# Designing a nanobody against a mite fatty acid-binding protein

Target, a fatty acid-binding protein from Acariformes: MVQFEGKYQLESSENFDEFLKELGVGFILRNLAKTTKPTIEVVKDGDYWVIKTHTSLKTTEIRFKIDEEFDESRMDGKTVKTVVVMDGDNTMVQTQKGDKEVKIIREFSETHLKTTCIVGEITSVRVYKRSV

Starting nanobody, numbered sequentially: QVQLQESGGGLVQAGGSLRLSCAGSGRTAGIFIMAWFRQAPGKEREFVSSIQIEKGTTVYRDSVKGRFTIARDNAANAVYLQMNSLKPEDTAVYYCAAVDRKSGRDYWGQGTQVTVSS

All structures and binding outcomes here are computed, not measured.

## Trial 1

Q: Binder Q52 in CDR2 grazes target L57, while nearby K55 has no steady partner. What follows from Q to L at position 52 and K to N at position 55?

A: The design is expected to be a stronger binder and becomes the current lead. L52 still only grazes L57 and N55 makes no lasting contact, so the contacts do not explain the gain.

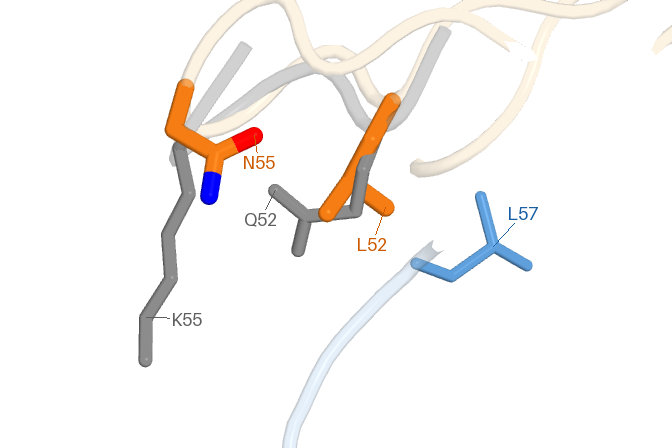
Q to L at position 52 and K to N at position 55 near target L57, with old side chains gray, new ones orange and target residues blue. Each close-up shows one of several predicted models, with close polar atoms joined by dashes; only those that persist from model to model count as bonds in the text.

## Trial 2

Q: In CDR1, binder F32 rests on target L29, and I33 brushes target L29, L32 and L57. What about F to Y at position 32 with I to S at position 33?

A: Predicted affinity is lower. Y32 keeps L29 and reaches target K58, but S33 only brushes L32. Small, polar serine may suit these leucines poorly, though neither swap is isolated.

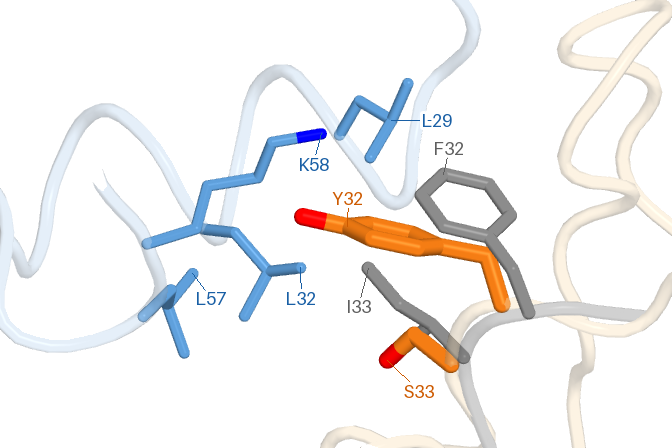
F to Y at position 32 and I to S at position 33, with target L29, L32, L57 and K58.

## Trial 3

Q: In CDR3, binder A97 sits against target I28, and R101 lies near the like-charged target K58. How do A to P at position 97 and R to Y at position 101 fare?

A: They come out far behind in the prediction. P97 retains I28, Y101 skims target D76 and G77, and binder V59 loses target L32. Proline may distort the base of CDR3, outweighing any relief from repulsion.

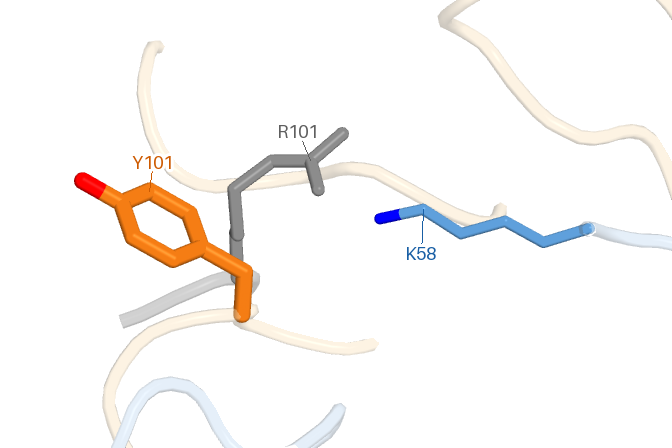
R to Y at position 101, with target K58.

## Trial 4

Q: Binder I33 lightly touches target L29, L32 and L57, as A98 in CDR3 does target I28. What happens with I to M at position 33 and A to M at position 98?

A: The pair is predicted to be severely damaging. No reliable complex emerges, so crowding by the longer side chains is only a guess.

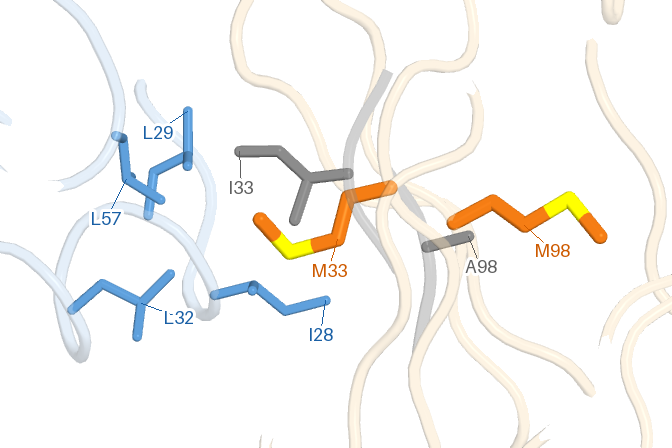
I to M at position 33 and A to M at position 98, with target I28, L29, L32 and L57.

## Trial 5

Q: Binder L52 grazes target L57. What does L to K at position 52 do?

A: It is predicted to weaken binding. K52 lies against L57 and hydrogen-bonds to its backbone, but binder V59 loses target L32. The new bond may not repay that loss, or the cost of a positive charge near target K58.

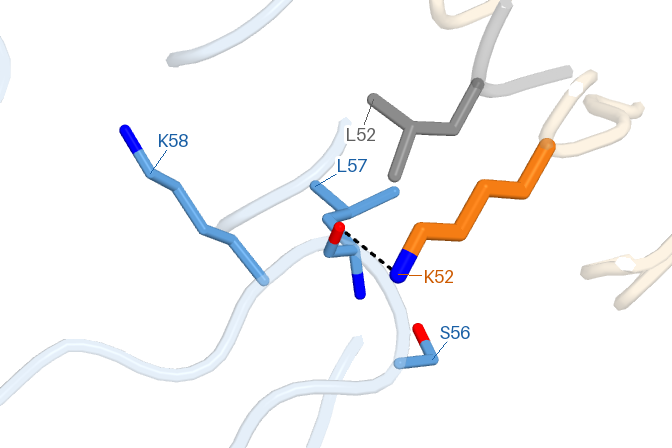
L to K at position 52, with target S56, L57 and K58.

## Trial 6

Q: Binder T57 in CDR2 skims target S56 and L57. D106 in CDR3 contacts target G26 and I28 and hydrogen-bonds to the backbone of F27 and I28. What comes of T to A at position 57 with D to E at position 106?

A: Predicted affinity is about the same, and the current lead stays. A57 settles against L57, while E106 keeps the backbone bonds and adds packing with F27. Binder V59 gains target T36, but V99 loses target L29. Retaining the carboxylate probably preserves the anchor.

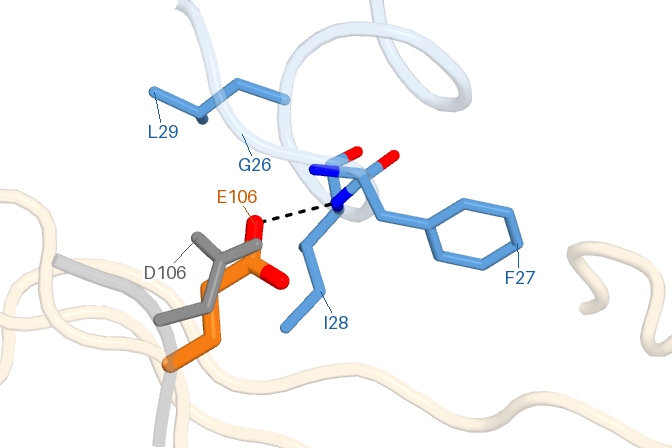
D to E at position 106, with target G26, F27, I28 and L29.

## Trial 7

Q: Binder I33 borders target L29, L32 and L57, and Y107 in CDR3 grazes target I28. How do I to K at position 33 and Y to F at position 107 compare with the current lead?

A: The design is expected to be a much weaker binder, and its placement is uncertain. A charge among leucines seems a likelier cause than the lost hydroxyl, but the swaps are not separated.

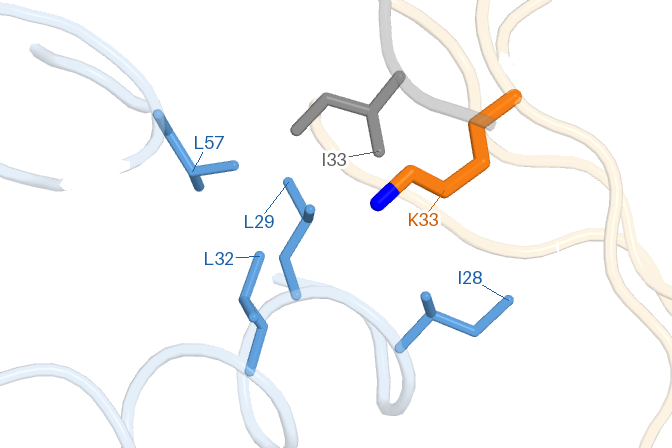
I to K at position 33, with target I28, L29, L32 and L57.

## Trial 8

Q: Binder T57 skims target S56 and L57. What does T to A at position 57 do alone?

A: It is predicted to be tolerated, without displacing the current lead. A57 again meets L57, and binder V59 reaches target T36. The threonine hydroxyl appears dispensable.

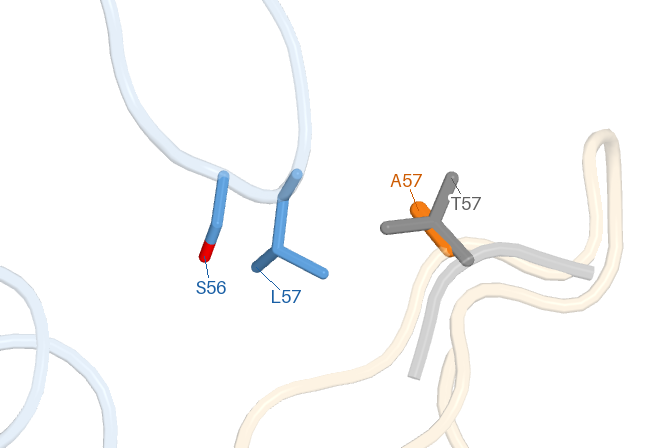
T to A at position 57, with target S56 and L57.

## Trial 9

Q: Binder L52 and T57 both brush target L57, and T57 also brushes S56. What about L to A at position 52 with T to I at position 57?

A: The prediction comes out about level, so neither is kept. A52 grazes L57, I57 leans on S56, and binder V59 gains target T36. This edge seems forgiving of nonpolar side chains of different sizes.

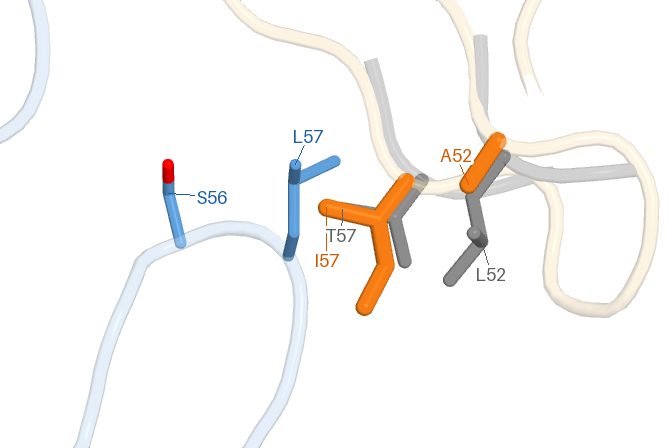
L to A at position 52 and T to I at position 57, with target S56 and L57.

## Trial 10

Q: Binder G104 in CDR3 has no steady contact with the target. What follows from G to R at position 104?

A: The swap is predicted to strengthen binding and joins the current lead. R104 hydrogen-bonds to the backbone of target M75 and lies along D76 and G77, while binder V59 gains target T36. Arginine's length probably brings this loop within reach, and its charge may suit the acidic D76.

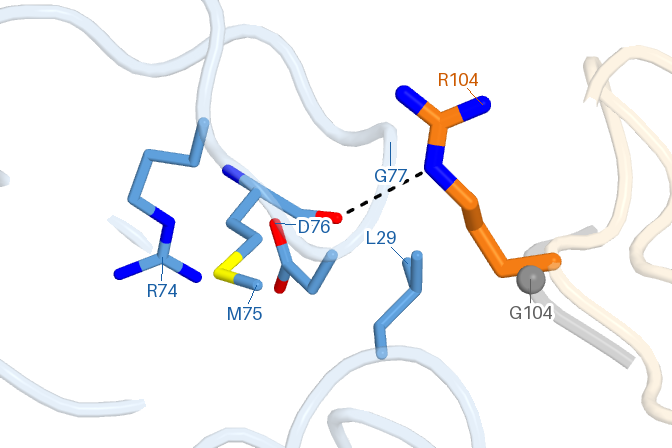
G to R at position 104, with target L29, R74, M75, D76 and G77.

## Trial 11

Q: Binder F32 rests on target L29, and Y107 grazes target I28. How do F to N at position 32 and Y to K at position 107 fare?

A: They come out behind in the prediction. N32 loses L29, K107 still grazes I28, and binder R104 loses its bond to target M75. Replacing both rings with polar groups may unsettle the binder's loops.

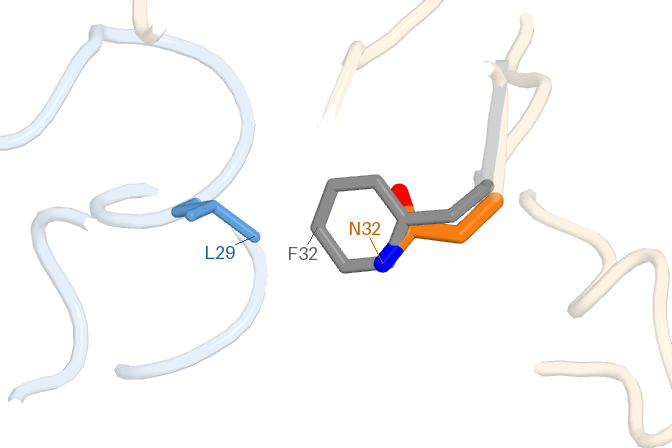
F to N at position 32, with target L29.

## Trial 12

Q: With binder F32 lying against target L29, what does F to L at position 32 do?

A: Predicted affinity is essentially unchanged, and F32 stays. The leucine makes no steady contact, suggesting that the ring's contact with L29 contributes little and may not explain trial 11.

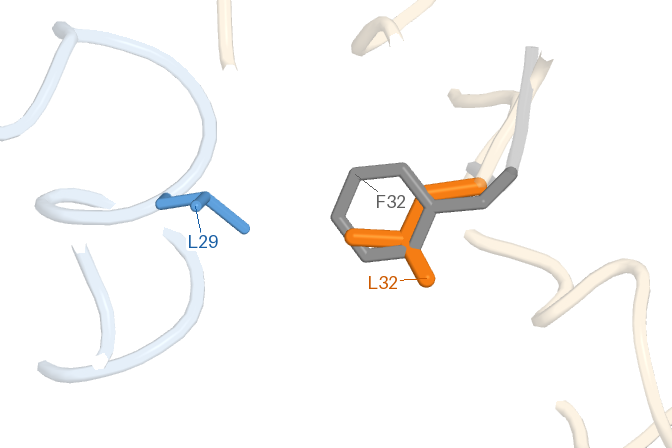
F to L at position 32, with target L29.

## Trial 13

Q: In CDR2, binder T57 now contacts target L57, and V59 meets target L32, T35, T36 and L57. What comes of T to A at position 57 with V to L at position 59?

A: The pair is predicted to be advantageous, and both enter the current lead. A57 and L59 keep the same partners. Binder I33 and S50 now press against target L32, and L52 shifts from target L57 to K58. Since A57 alone was neutral in an earlier lead, the larger leucine plausibly improves the fit, perhaps with alanine making room.

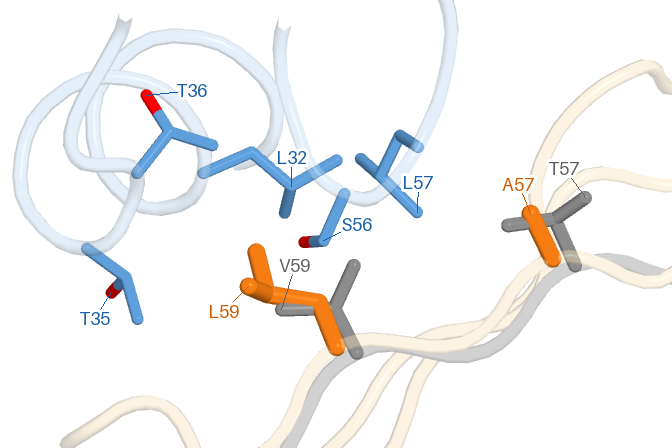
T to A at position 57 and V to L at position 59, with target L32, T35, T36, S56 and L57.

## Trial 14

Q: Binder S50 in CDR2 touches target L32, and Y107 grazes target I28. What happens with S to F at position 50 and Y to W at position 107?

A: The swaps are predicted to be tolerated but are not kept. F50 spans target I28, N31 and L32, while W107 still only grazes I28. Binder I33, F47 and L59 all lose L32, so F50 seems to trade existing contacts for its own.

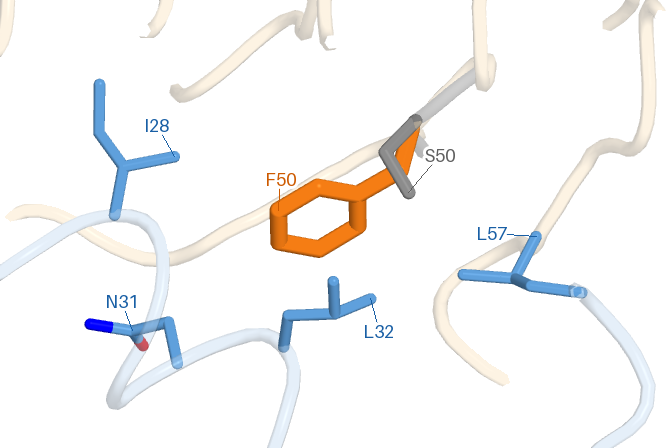
S to F at position 50, with target I28, N31, L32 and L57.

## Trial 15

Q: In CDR3, binder V99 contacts target I28 and L29, and D106 hydrogen-bonds to the backbone of target F27 and I28. What about V to W at position 99 with D to M at position 106?

A: Predicted affinity is far lower, and no dependable binding arrangement is found. Tryptophan may be too bulky, and methionine cannot replace the carboxylate's hydrogen bonds. Either could be responsible.

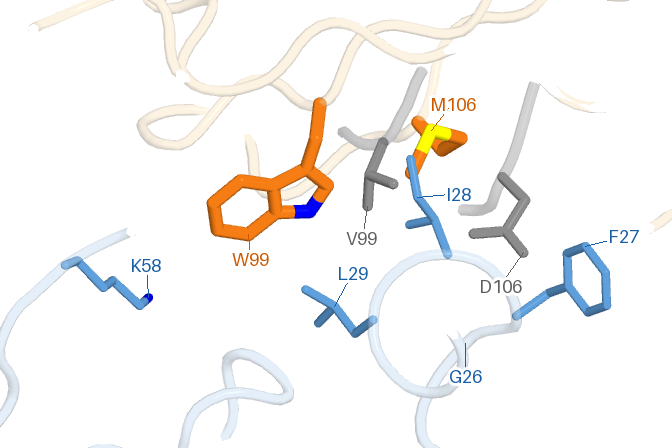
V to W at position 99 and D to M at position 106, with target G26, F27, I28, L29 and K58.

## Trial 16

Q: Binder L59 meets target L32, T35, T36 and L57, while D106 holds the backbone of target F27 and I28. How do L to M at position 59 and D to S at position 106 fare?

A: The design is expected to be a weaker binder. M59 keeps the same partners, but S106 loses the backbone bonds and only brushes I28. A salt bridge between binder D62 and target K37 also disappears. The missing carboxylate at 106 is a likely cause, though it is not isolated.

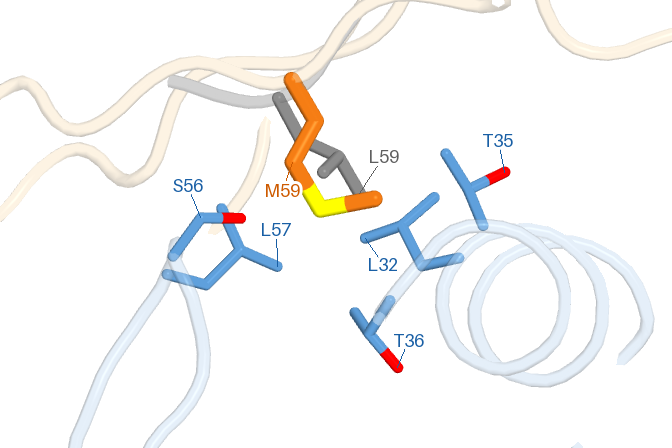
L to M at position 59, with target L32, T35, T36, S56 and L57.

## What this target wants

The best design is the lead from trial 13: QVQLQESGGGLVQAGGSLRLSCAGSGRTAGIFIMAWFRQAPGKEREFVSSILIENGATLYRDSVKGRFTIARDNAANAVYLQMNSLKPEDTAVYYCAAVDRKSRRDYWGQGTQVTVSS

It carries L52, N55, A57, L59 and R104. Its interface is confidently modelled, and it comes out far ahead of the start in the prediction.

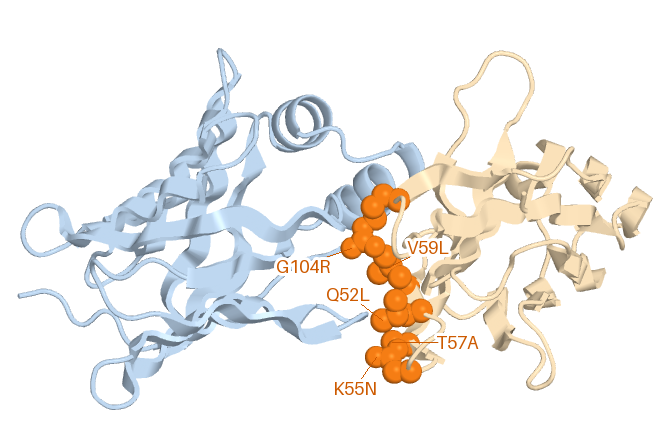
The final complex, with the target pale blue, the binder pale orange and side chains that differ from the start as orange spheres.

The predictions favor nonpolar cover for the target's helical F27, I28, L29 and L32. Binder framework residues F37, F47 and W108, never varied here, supply it together with I33, A97 and V99. Leucine at binder position 59 extends the cover to target T35, T36 and L57.

Around this patch, they favor an acidic side chain at binder position 106 for the backbone of target F27 and I28, and arginine at 104 for the target's M75 to G77 loop. In the final model, binder N55 also hydrogen-bonds to the backbone of target L57, and binder D62 pairs with target K37.

The predictions argue against lysine at binder position 52. Evidence from paired swaps also cautions against replacing I33, putting proline at 97, adding bulk at 98 or 99, or removing the acid at 106. Extra contacts appear to offer little when they displace those already around target L32.